A binder at this site had to cover aromatic and aliphatic side chains while also accommodating several glutamates, whose charges are costly to bury without a partner. The site lay on the helices and a connecting loop of a WXG100 family type VII secretion target from Bacillota. All complexes were modeled, and all binding outcomes were predicted from them rather than measured.

Target sequence: MKGKQMSKVIEIDTNALNSDKSSMSEELQQIQNELKSLQDEMETMNSWFTGPAAAAYQSHMEEEIENAMSVCTYLTEYMNCIEQASRAYTECEQSVAGVVNRIRI

Starting minibinder, 89 residues: SSSSPSSLSRRLKARGMAIGVDIMIEFVEEEIEDDEDLEEELLEIAEEIREAIEEGDDDEVIELSKKLRSKVDSDDLAGLADPIIRLAQ

A model of the two together, with the target as the first chain:
Amino acid sequence: MKGKQMSKVIEIDTNALNSDKSSMSEELQQIQNELKSLQDEMETMNSWFTGPAAAAYQSHMEEEIENAMSVCTYLTEYMNCIEQASRAYTECEQSVAGVVNRIRI
Amino acid sequence: SSSSPSSLSRRLKARGMAIGVDIMIEFVEEEIEDDEDLEEELLEIAEEIREAIEEGDDDEVIELSKKLRSKVDSDDLAGLADPIIRLAQ
């Protein structure tokens, strides 16, 4: 191992990170649209499905929908982390390039 | 295609149908105490619905749910068939 070679060992592929983020964003939006549609359907159901069985069903479905929405929140936070990592890496590459250019005569 | 945007939504729909079956079984056991033969028949249909849900056979889920609904007078039991059928459609 030579110390002067360690700065070339790892190159983060920001295109792959951004592609993964774009694919997840499309899936998340579709999931959120479908959760909204299901939530609207459950609200409509309250008008014609009543009684003890209906109350139990609605309570369990509300919990399941809330759990799914929490997953969407976590995925949103994950995508924000990917975007921040990609931006930080790009800025670091640009900063290093700027320093190298100033050193040259 | 297996990574399609609706994968979580499809699992949530299957979970919603299974919740309906779980509650259906509970109400059968609570409400159908005087007729052991009917109780056993309804529990068998409910387990067949659960198996159809796990297999992804929406048409069978609908058929079996309608079959169970036709055999009960309970508003709660008959009503539980409706959300299951809606989610399978």

Binder helix 1 initially ran past target I31, E34, L38, Y57 and E64, while helix 4 met the region around target M45, W48 and F49. Each variant was made from the best design up to that point, called the working design, and compared with it.

The D82M variant was predicted to bind more tightly than the starting design, and it became the working design. Both side chains, on helix 4, lay against target W48, but methionine probably suited the indole ring better than a carboxylate did. Binder S6 also gained a hydrogen bond to target E34.

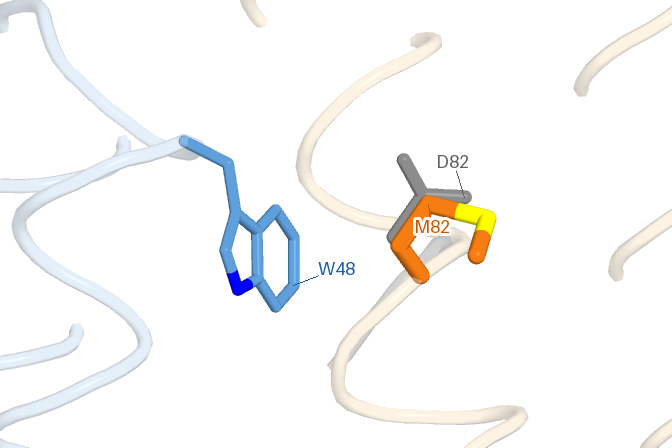
D82M beside target W48, with the old side chain in gray, the new one in orange and target residues in blue. Throughout, dashed lines are the polar contacts of just the one model drawn; the description keeps to bonds found in a majority of the models.

S1Y, L8F and I23S were evaluated together, and the prediction was strongly unfavorable. Binder S1 had made no steady contact, L8 had touched target I31, and I23 had covered target A53, A56 and Y57. The variant could not be placed reliably on the target, and no single edit could be blamed.

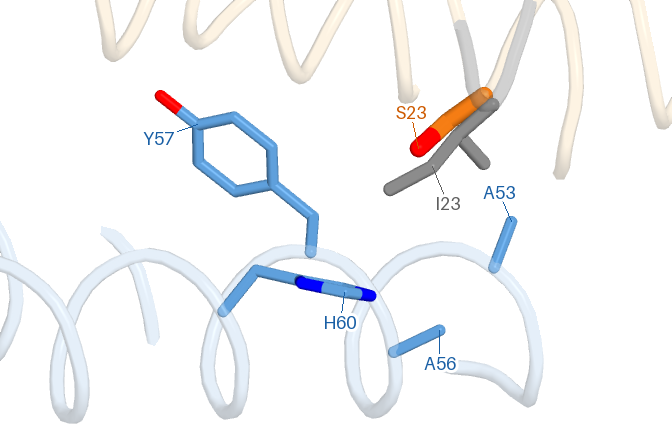
I23S with target A53, A56, Y57 and H60.

Engineered into the working design, R86Q preserved predicted binding. The arginine on helix 4 had only grazed target W48, and glutamine rested against it more fully. This brought no clear benefit, so the edit was not kept.

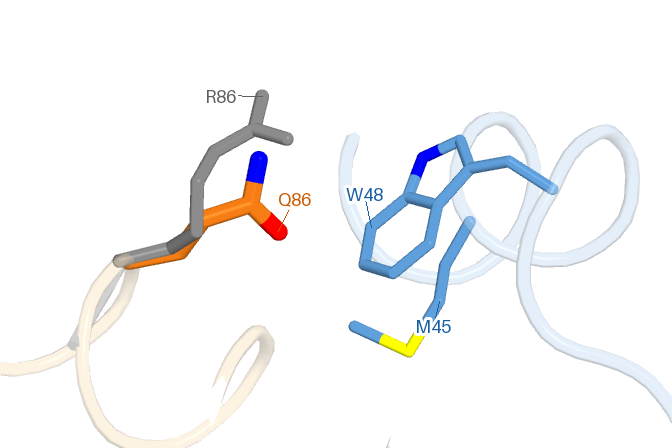
R86Q with target M45 and W48.

Incorporating G79I was expected to reduce affinity sharply. The glycine on helix 4 had just reached target F49, and with isoleucine no reliable complex emerged. A branched side chain may have lacked room so close to the target's loop.

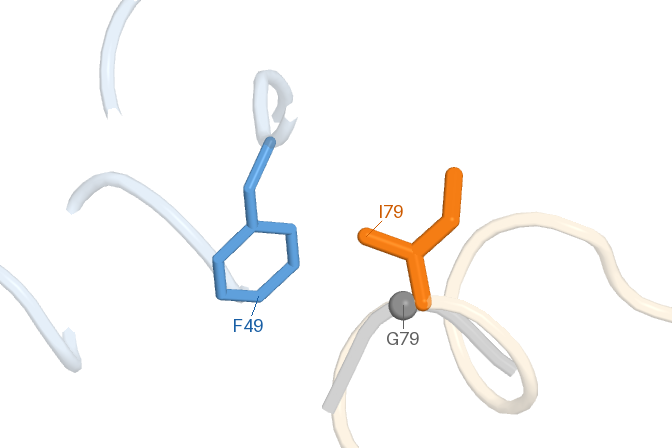
G79I near target F49, with the variant overlaid on the earlier design's pose.

The G20Y variant was predicted to bind far less tightly than the working design. Glycine on helix 1 had lightly touched target Y57, whereas the variant had no dependable placement. The space beside that ring was probably too small for a tyrosine.

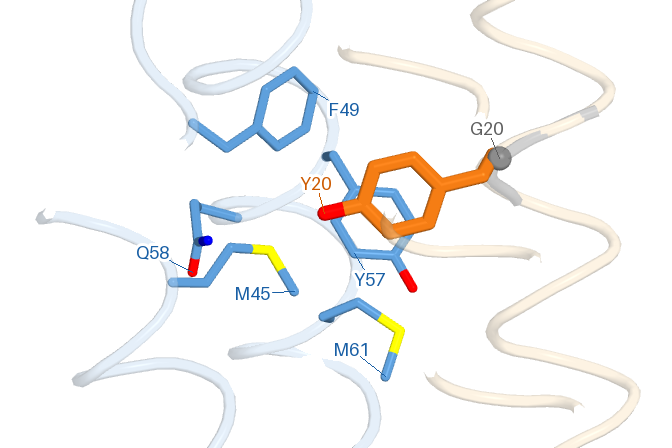
G20Y overlaid on the earlier design's pose, among target M45, F49, Y57, Q58 and M61.

P83A was evaluated for its effect on binding, and the computed call was favorable, so it joined D82M in the working design. Alanine kept the proline's contacts with target M45, F49 and Y57 but not W48, and binder I23 newly reached target H60. These contacts did not readily explain the gain. Alanine may have steadied helix 4 by supplying the backbone NH that proline lacks.

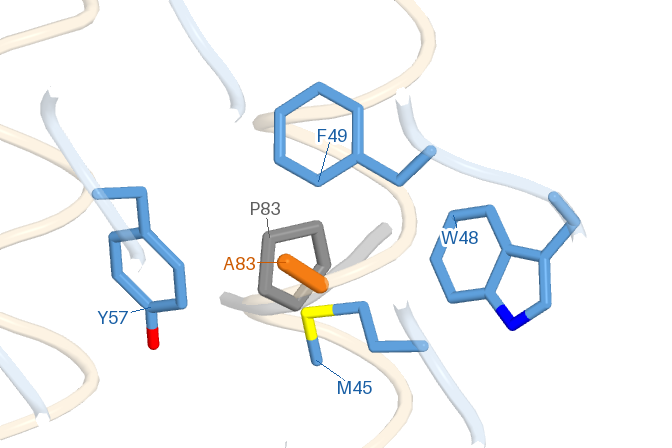
P83A with target M45, W48, F49 and Y57.

Introduced together, S6D, G79K and M82H loosened modeled binding. Binder position 6 lost its hydrogen bond to target E34, which an aspartate might repel. The lysine met target F49 and hydrogen-bonded to T50, the histidine stayed on target W48, and binder S9 gained a backbone hydrogen bond with target E34. However, binder L80 lost target A53, and binder A83 lost target M45 and Y57. The new polar contacts apparently did not repay the lost packing, though each edit's share was unresolved.

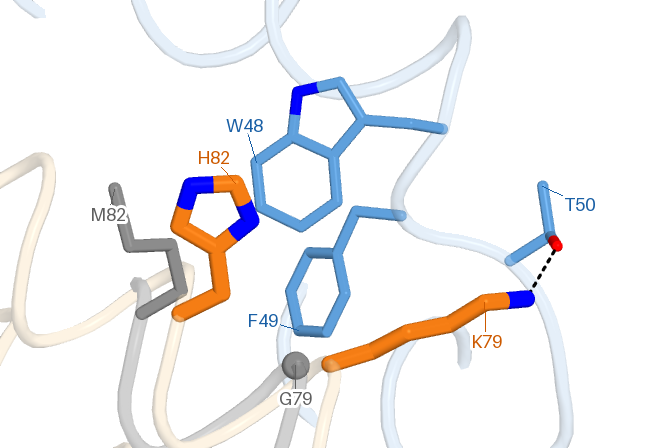
G79K and M82H with target W48, F49 and T50.

Incorporating S4H left predicted affinity about the same, and serine was retained. A backbone hydrogen bond between this loop position and target Q30 gave way to a faint contact, suggesting that the bond contributed little.

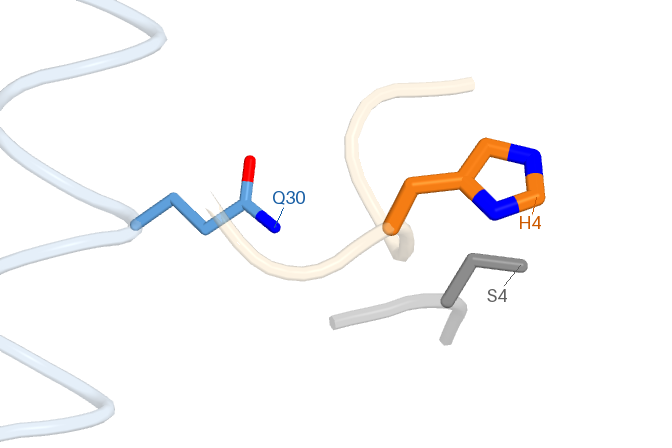
S4H beside target Q30.

The variant with G20L, I23V and F27M was expected to bind much less tightly. Leucine lay against target F49 and Y57, valine kept only target A53, and methionine scarcely reached A53, where phenylalanine had covered both it and P52. The binder shifted, gaining contacts with target L38, E41 and M45 but losing its hydrogen bonds from S9 to target E34 and from the G16 backbone to target Y57. Bulk at position 20 may have displaced helix 1, but that edit was not isolated.

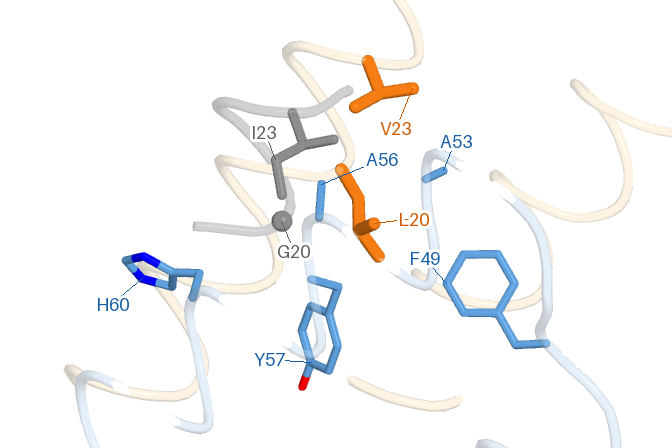
I23V and G20L with target F49, A53, A56, Y57 and H60.

For L80E, the predicted effect on binding was strongly unfavorable. This helix 4 leucine had nestled among target F49, A53 and Y57, and the glutamate variant yielded no trustworthy complex. Burying a charge in that largely nonpolar patch was the likely cost.

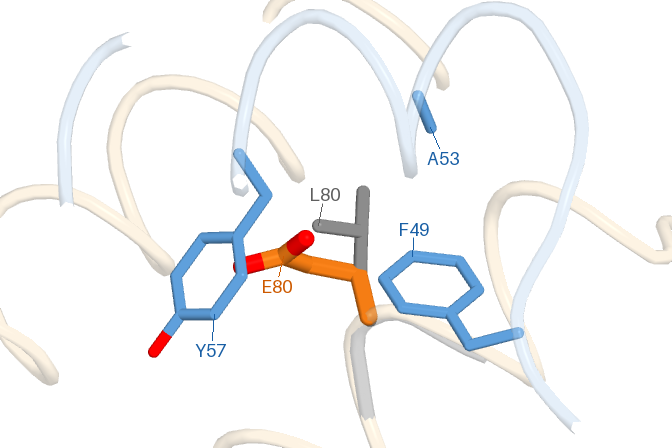
L80E superimposed on the earlier design's pose, with target F49, A53 and Y57.

Built into the working design, G79F, M82Y and A83Y greatly weakened predicted binding. Each new ring touched target W48, with binder F79 also on target F49 and binder Y83 on target M45 and Y57. Meanwhile binder I23, L80 and R86 lost target H60, Y57 and W48, respectively. Together the rings may have crowded helix 4 enough to disturb its neighbors' packing.

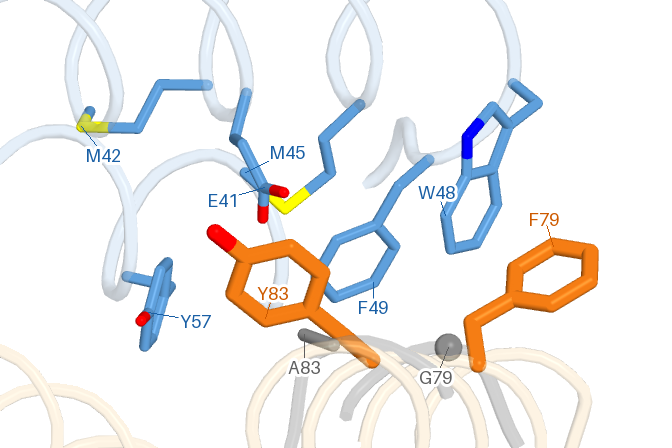
A83Y and G79F with target E41, M42, M45, W48, F49 and Y57.

Incorporating L87F was not expected to alter affinity, and it was not adopted. Leucine on helix 4 had brushed target L38 and Y57, while phenylalanine settled against both and against M61. Lost packing of binder S9 on target E34 and binder L80 on target Y57 may have offset this.

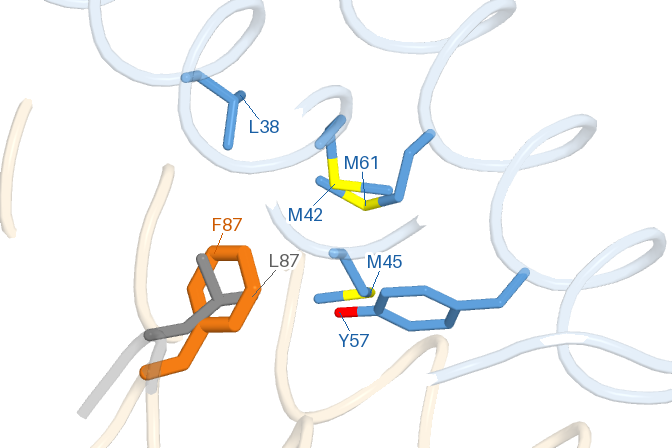
L87F with target L38, M42, M45, Y57 and M61.

The G20A variant was predicted to bind about as well as the working design, which kept its glycine. The added methyl met target Y57, but binder L80 and A83 lost that ring, and binder S9 lost its hydrogen bond to target E34. Position 20 seemed to have room for a methyl, though not for tyrosine.

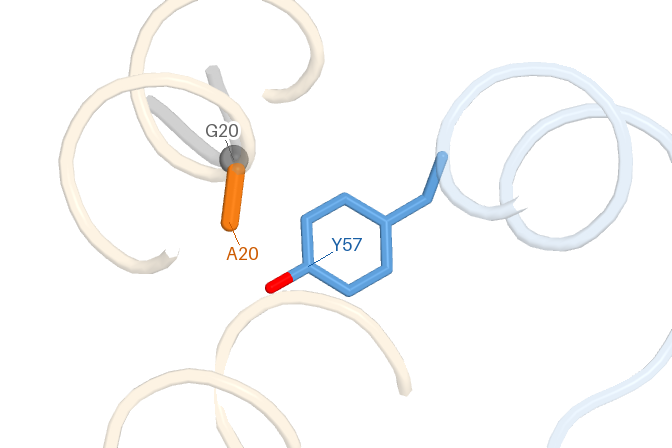
G20A beside target Y57.

I23T was assessed for binding, and the computed call was neutral, so isoleucine stayed. It had spanned target A53, A56, Y57 and H60, whereas threonine held only Y57. A new contact between binder I19 and target M61 may have compensated.

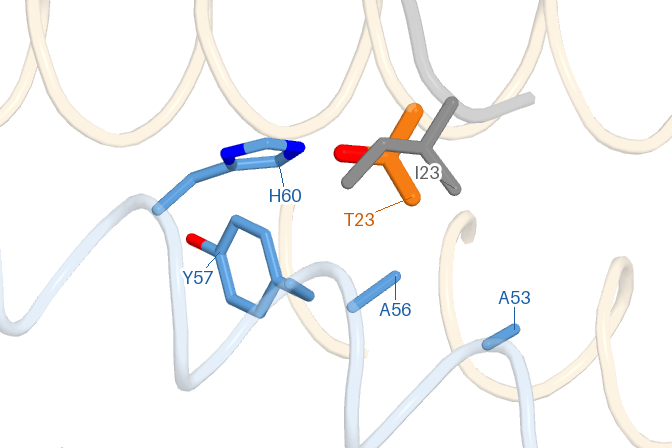
I23T with target A53, A56, Y57 and H60.

Placed in the working design, I23M maintained predicted binding and was not carried forward. Methionine covered target A53, A56 and Y57 as isoleucine had, but missed H60. Along with the threonine result, this suggested a position that did not demand an exact shape.

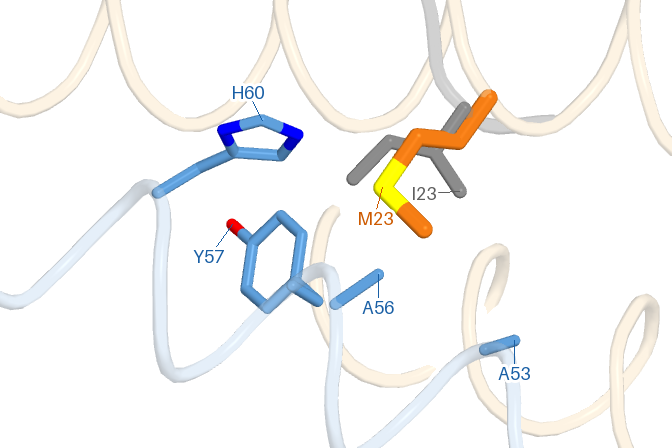
I23M with target A53, A56, Y57 and H60.

Incorporating F27E made little difference to expected affinity, and the edit was set aside. The glutamate stayed against target A53 but left P52. Binder D76 also lost its hydrogen bond to the target A53 backbone, and binder I23 lost target H60. The contacts did not explain why these losses were tolerated.

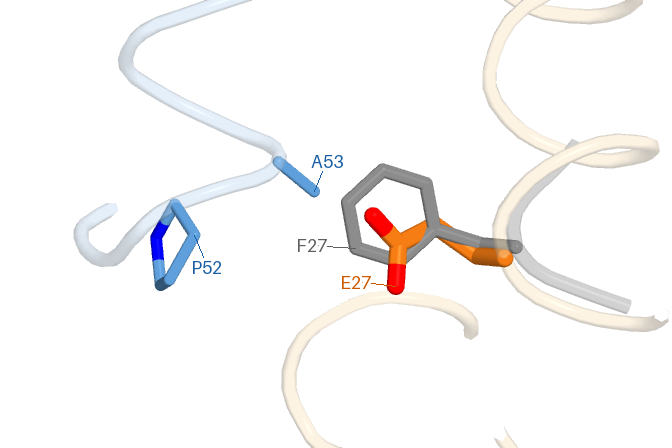
F27E with target P52 and A53.

The F27W variant was predicted to bind about as tightly as the working design, and phenylalanine remained. Either ring rested on target P52 and A53, so the larger indole apparently found little more to cover.

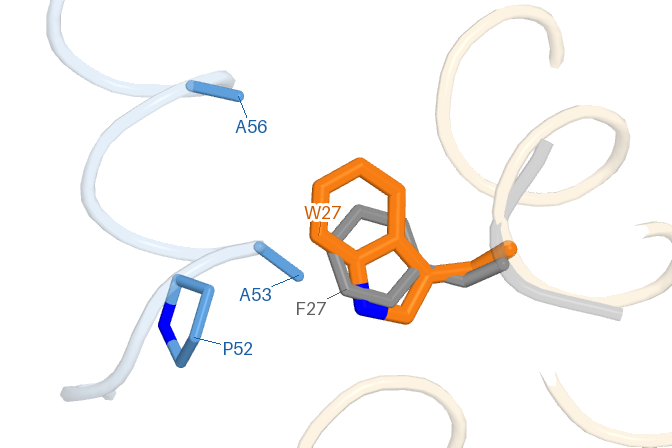
F27W with target P52, A53 and A56.

S9R, G16A and L87F were evaluated as a set, the prediction was favorable, and all three entered the working design. Arginine exchanged the serine's hydrogen bond to target E34 for a salt bridge with target E41. Binder A16 kept the backbone hydrogen bond to target Y57 and added packing against M61. Binder F87 engaged target L38, M42, M45 and Y57, a nonpolar patch that leucine had only skimmed. Elsewhere, binder S3 and L8 gained target E27 and Q30, respectively, while binder A83 lost target Y57. Since L87F alone had been neutral, the gain probably required at least one of the helix 1 edits, possibly acting with the new ring.

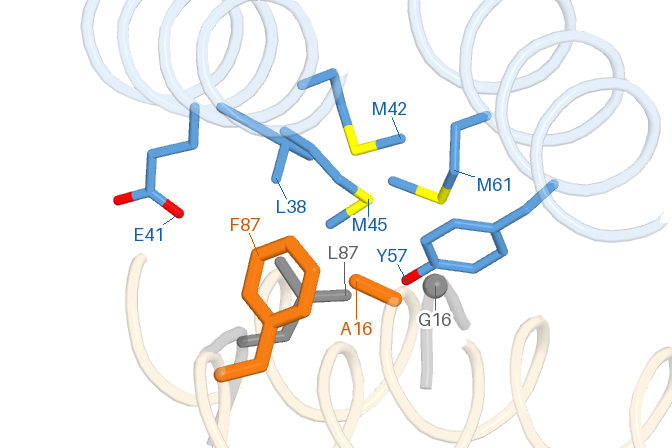
L87F and G16A with target L38, E41, M42, M45, Y57 and M61.

Engineered into this working design, A83Y loosened predicted binding and was dropped. Alanine had touched only target M45, and tyrosine added W48, F49 and Y57. Yet binder F87, a helical turn away, lost target M42 and Y57, and binder S3 lost its packing against target E27. The rings at 83 and 87 may have competed for space.

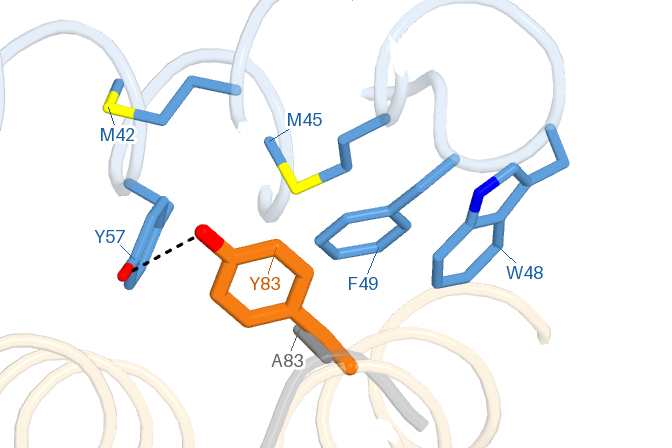
A83Y with target M42, M45, W48, F49 and Y57.

The best design overall carried S9R, G16A, D82M, P83A and L87F, and was predicted to bind far better than the start, in a confidently modeled complex.

Final sequence: SSSSPSSLRRRLKARAMAIGVDIMIEFVEEEIEDDEDLEEELLEIAEEIREAIEEGDDDEVIELSKKLRSKVDSDDLAGLAMAIIRFAQ

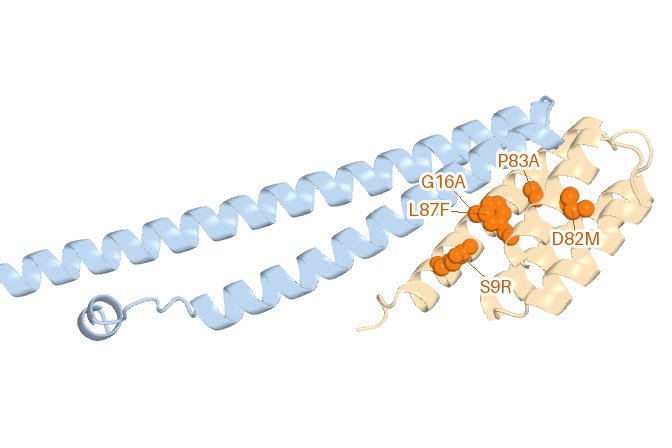
The final complex, with the target in pale blue, the binder in pale orange and side chains changed from the start as orange spheres.

The predictions favored a close nonpolar fit of two binder helices around target M45, W48, F49, Y57 and M61. On helix 4, this meant leucine at 80, methionine rather than aspartate at 82, and alanine rather than proline or tyrosine at 83. Binder R9, A16 and F87 were favored as a group. On helix 1, L8, L12 and I19 supplied further packing, while R9 and R15 paired with target E41 and E64. Binder positions 4, 23, 27 and 86 tolerated the single edits tried without improving. The predictions argued against a carboxylate at 80 and against bulk at 20, 79 and 83, favoring glycine or alanine at 20 and glycine at 79.